Engineering a nanobody against PhoU

The target, phosphate-specific transport system accessory protein PhoU from Verrucomicrobiota: MNPSRHILQDFDTGLESLRADVLMMASLTDRNLQNAMACLLDGNIELCAVAVADELEIDELEKKIDNDGVEILMRFQPVASDLRHVISTMKVSANLERIADQAVRVAQRARKLTMPSVAEDAHALGPMFMEATSLFRDSVRAFADEDVTLARSIKDRDREIDQINHDITDDFSEKMAVHPERITDYVNLIFIARHLERVGDHAKNIGEEAVYATEAEDIRHRRAEVPAEEPTS

The starting nanobody: QVQLVETGGGLVQPGGSLKLSCAASGSTIRAYDMGWYRQAPGKQRELVATMYGAIITYSEDSVKGRFTISRDNAKNTVYLQMNSLKPEDTAVYYCNANNQLLPKLNYWGQGTQVTVSS

Predicted structure:
């Protein structure tokens, strides 16, 4: 066998393994979000425990991706787009772990909301949870499919999550004034909204990594596009 | 492009056991939710068991305690251990690889026949 052909096969195998691991990590992170949502919105406390337990595998996958990524860089010294894909994959894995951590924090706070009187108020977070999950899924799809158009759309949608967080925080603050006996519950709901907003932030980071990894192949032949001046308000 | 090939089906008496294998090629099974489905004559295909990583994510109630899904990532193979087989387990068993985040990644094997005959 030609030694150069063997080295190229080992490199391709390493890249395929790295891609498989980041996709598995993303799928487990999505499951964490879904289980945290079911715990919060449906009162399914058992799924909170599952989300916490799954964090251990997610954390181990991040470590493995980091180690394997470094090994690929040291052994094969890839250049140009291959270098960017390895580095971007490692940064995506870091953001996936942070999203999974936010899902666990949602689950832990949701477990504290055992009173039925708060269940209707928790449902106000449903649309925000759905949007954060959608943004996360699209960021992963953009990275996996090298879809720059989808990746660029993430930034504006993250701003929408920020506004929802602001509006929900104001709403729950007003409800605390009317129901002072429920202050602890509303504080937990406000923190849950903040955790979801952070999911959006990390999804935006994943989208940015997708653009960076993909555009490096084309950016050297184009001037930076300057957006039209924003209208004065 | 994942190719899935099921083996291990056959004729077995009630109370017997079979172990089905699903060998995958073209990509690593680590990237997929792996599952076993079955379709009895004249019935719709139904989910038997699924797993992702080391986690069994579903087992159909009629097979809990009797069927166990497992996998060997080094051999790129998923298994279904079937114990205490009953005539109602008679079906074609299919291996599936899917990914909920990337829905276009959804692949099926050709199936293997399991017949439990009294």

The site lay on PhoU's helices. In the starting model, binder R30 in CDR1 rested on target M24, and binder Y52 in CDR2 on target R31. In CDR3, L101 contacted target A26, D30, R137 and V140 and made a backbone hydrogen bond with target R141, while L102 met target L23, R141 and A144. Numbering is sequential along each chain and follows no antibody scheme. All structures and binding outcomes here were computed, and none was measured.

1. The first variant, Y52N+I55L+L101A, was predicted to bind more tightly and became the working design. The nanobody shifted: N52 lay against target L28, L55 lost isoleucine's faint contact with target R31, and A101 settled against target A26 and F136. Binder R30, D33 and N99 gained hydrogen bonds to target S17, S27 and the L23 backbone, respectively, while binder L102 left target L23. Smaller side chains may have allowed this reseating, but the variant alone could not apportion credit.

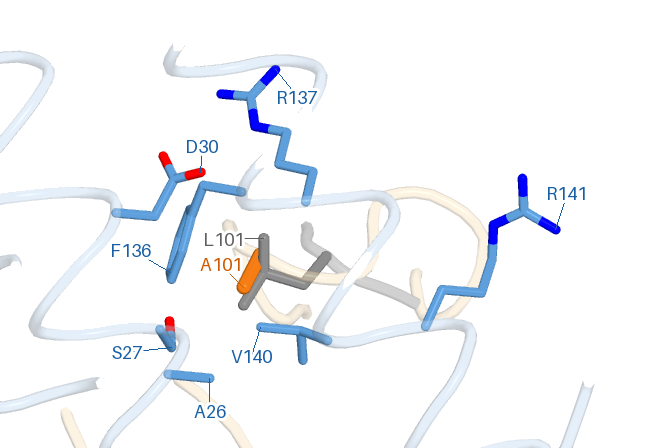
L101A, with the old side chain gray, the new one orange, and target residues including A26, F136 and V140 blue. The close-ups each come from a single predicted structure, whose polar contacts are dashed; a bond that most other predictions lack is treated as absent in the text.

2. Y32R+G53D+Q100Y, one change in each CDR, was predicted to bind much more weakly. Binder Y32 and G53 had only grazed target M24, whereas Q100 had contacted target D30 and R31 and formed a backbone hydrogen bond with target S27. The variant could not be placed reliably. New charges beside methionine or a ring replacing glutamine could each have been responsible.

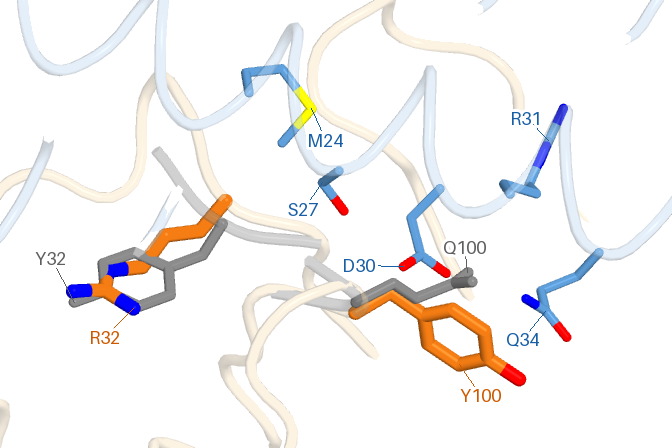
Q100Y and Y32R overlaid on the earlier pose, near target M24, S27, D30 and R31.

3. With T28R+A31Y+L102F, predicted binding was much weaker. In CDR1, T28 had brushed target A20 and A31 had sat against target A20 and L23; in CDR3, L102 had leaned on target V140 and R141. All three changes added bulk, suggesting crowding, although no dependable pose emerged to show where.

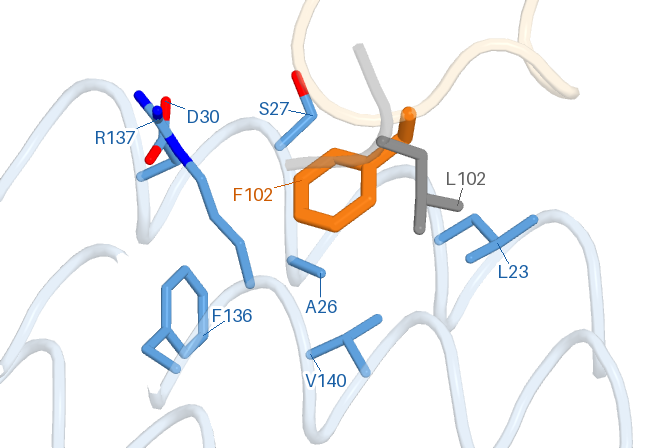
L102F among target residues including L23, F136, R137 and V140.

4. The charge reversal R30E was predicted to bind far more weakly. Arginine had formed a salt bridge with target D21 and a hydrogen bond with target S17, despite the like charge of target K64 nearby. The variant's placement was uncertain, but repulsion between glutamate and D21 was a plausible cause.

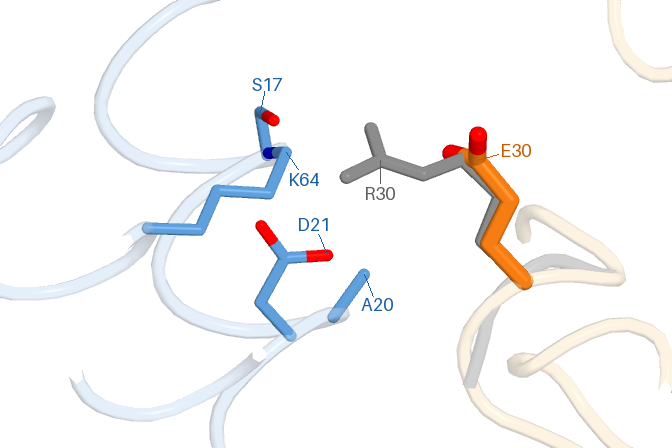
R30E overlaid on the earlier pose, beside target S17, A20, D21 and K64.

5. A101L, restoring the original CDR3 leucine, weakened predicted binding. Alanine had fitted against target A26 and F136, and leucine gave no trustworthy pose. This single reversal suggested that the shifted interface suited a methyl group better than a longer, branched side chain.

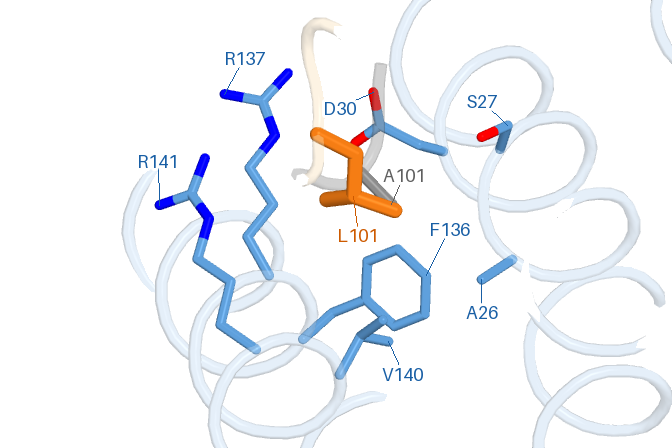
A101L with target residues including A26, F136 and V140.

6. The T28N variant was predicted to bind more tightly and was carried forward. Threonine had scarcely reached target A20, whereas asparagine packed against it. The amide extends farther from the backbone, which may have closed a small gap between CDR1 and the helix.

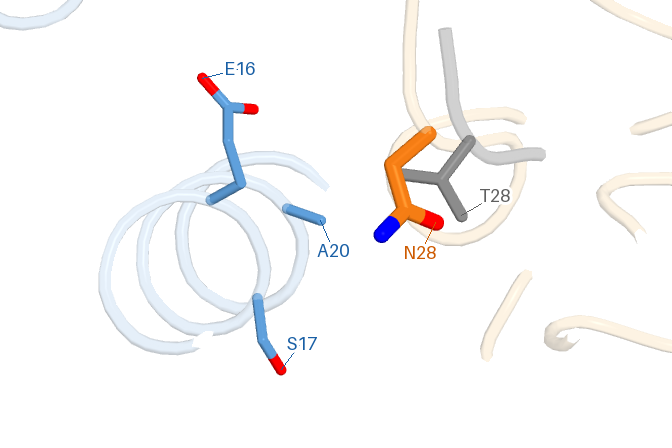
T28N beside target E16, S17 and A20.

7. R30T also tightened predicted binding and joined the working design. Arginine's salt bridge with target D21 gave way to threonine packing against target A20. In CDR2, A54 gained a backbone hydrogen bond with target E57, and binder T57 met target R31. Positive charge was therefore dispensable at position 30, and glutamate had probably suffered more from its negative charge than from losing the bridge.

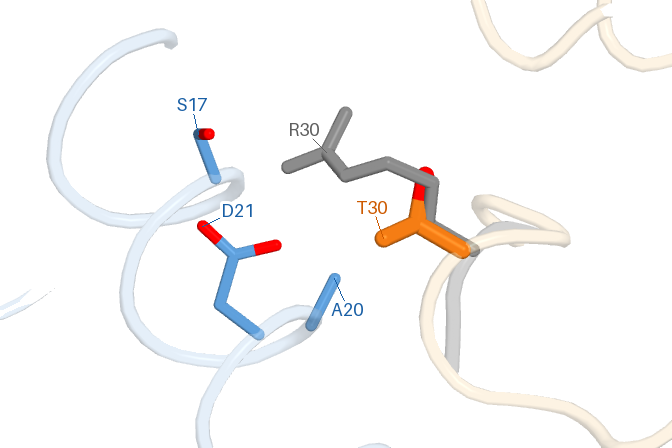
R30T beside target S17, A20 and D21.

8. Tried again in this background, A101L was predicted to bind much more weakly. Alanine had still been nestled against target A26 and F136, and leucine again left the pose unresolved. The CDR1 changes had apparently done nothing to make room here.

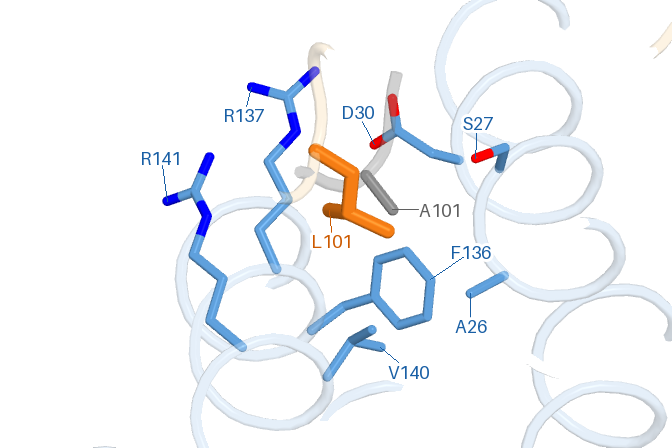
A101L amid target residues including A26, D30, F136 and R137.

9. For G53K in CDR2, the prediction was far weaker binding. Glycine had lain just within reach of target M24, L28 and E57. Lysine might have paired with E57, yet no reliable complex was obtained. The position may have lacked space for a side chain, or needed a backbone conformation that glycine adopts most easily.

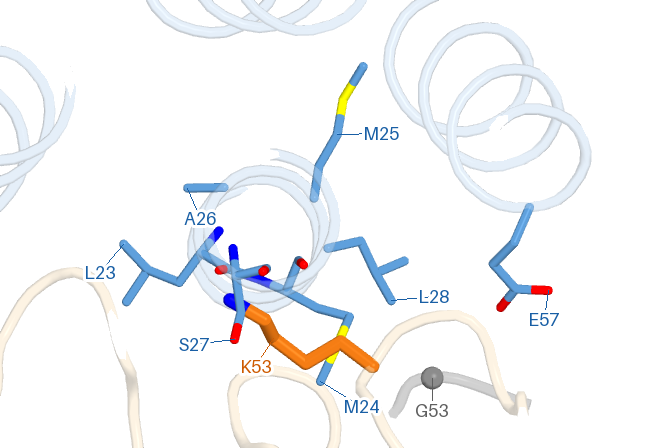
G53K overlaid on the earlier pose, near target M24, L28 and E57.

10. L55I, a return to the starting CDR2 residue, was predicted to bind more tightly and was kept. Both isomers lay against target D54 and E57, so the local contacts did not explain the gain. Elsewhere, binder A101 picked up target V140 and binder P103 reached target R137, while binder T57 lost target R31. Branching nearer the backbone may have subtly adjusted the fit in favor of CDR3.

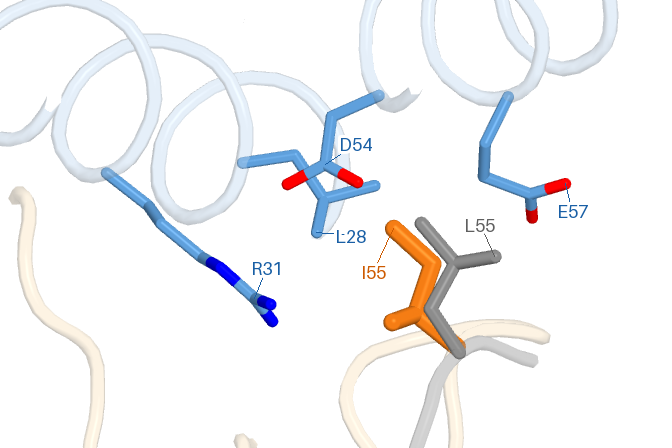
L55I with target L28, R31, D54 and E57.

11. G53V greatly weakened predicted binding. Glycine had made only glancing contact with target M24 and E57, and the valine variant had no well-defined pose. Since a compact nonpolar residue fared poorly, as lysine had, size or backbone geometry seemed a likelier constraint than charge.

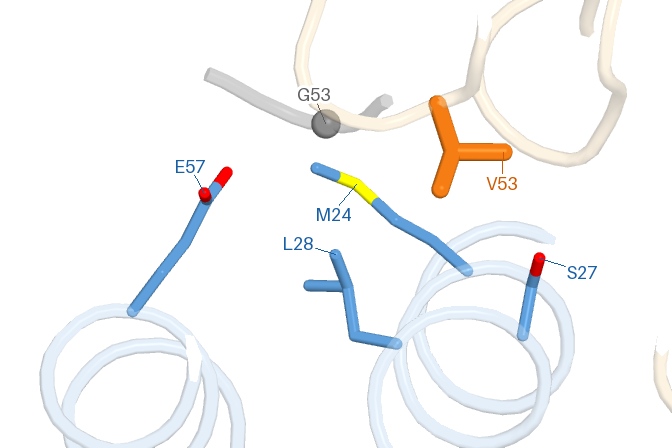
G53V near target M24, S27, L28 and E57.

12. The CDR3 variant L102K was predicted to bind much more weakly. Leucine had packed against target V140 and R141. Although the variant could not be positioned with confidence, lysine would presumably have put a positive charge beside a nonpolar valine and a like-charged arginine.

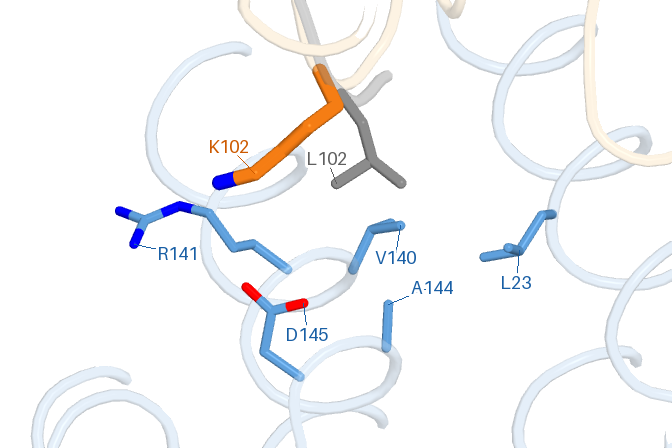
L102K overlaid on the earlier pose, near target V140, R141 and A144.

13. D33N in CDR1 left predicted binding essentially unchanged and was not adopted. Aspartate's hydrogen bond to target S27 disappeared, and asparagine merely skimmed target M24. That bond seemed to offer little net benefit, perhaps because removing water from a carboxylate is costly.

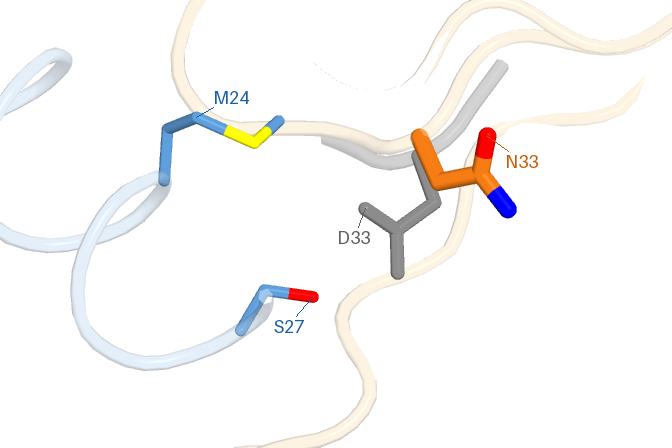
D33N beside target M24 and S27.

14. With N52F in CDR2, the nanobody was predicted to bind far more weakly. Asparagine had by now been only lightly touching target M24, L28 and R31, and phenylalanine yielded no credible pose. The starting arrangement had accommodated tyrosine here, but the shifted one may have left too little room for a ring.

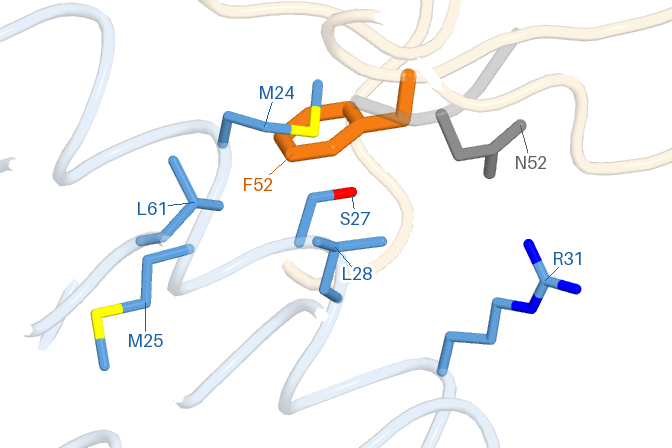
N52F overlaid on the earlier pose, near target M24, L28 and R31.

The best design was variant 10, which differed from the start by T28N+R30T+Y52N+L101A and was predicted to bind much more tightly, with a confidently modelled interface.

Its sequence: QVQLVETGGGLVQPGGSLKLSCAASGSNITAYDMGWYRQAPGKQRELVATMNGAIITYSEDSVKGRFTISRDNAKNTVYLQMNSLKPEDTAVYYCNANNQALPKLNYWGQGTQVTVSS

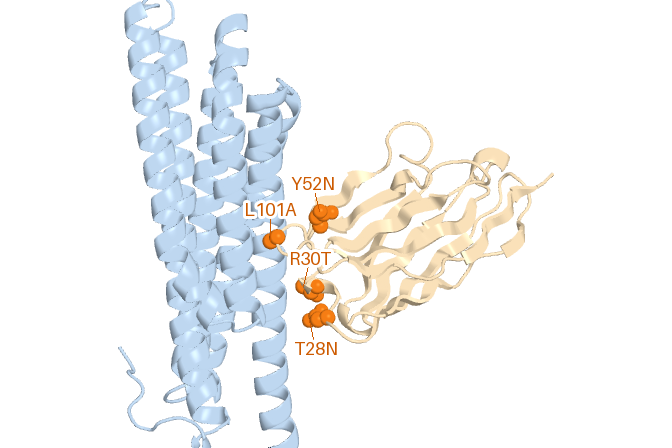
The final complex, with the target pale blue, the binder pale orange, and side chains that differ from the start as orange spheres.

The predictions favored an interface carried largely by CDR3: a small alanine at 101 against target A26, F136 and V140, and a nonpolar leucine at 102 against target V140 and R141. Around them, binder N99 hydrogen-bonded to the target L23 backbone, Q100 made backbone hydrogen bonds with target S27 and R137, and P103 rested on target R137.

In CDR1, they favored compact, neutral residues around target A20, with asparagine at 28, threonine at 30 and alanine retained at 31; position 33 accepted aspartate or asparagine. In CDR2, they favored asparagine at 52, glycine at 53 and isoleucine at 55 against target D54 and E57, beside the backbone hydrogen bond between binder A54 and target E57. They argued against negative charge at 30, positive charge at 102, and added bulk at 52, 53 or 101. On this surface, a light contact did not necessarily mean room for a larger side chain.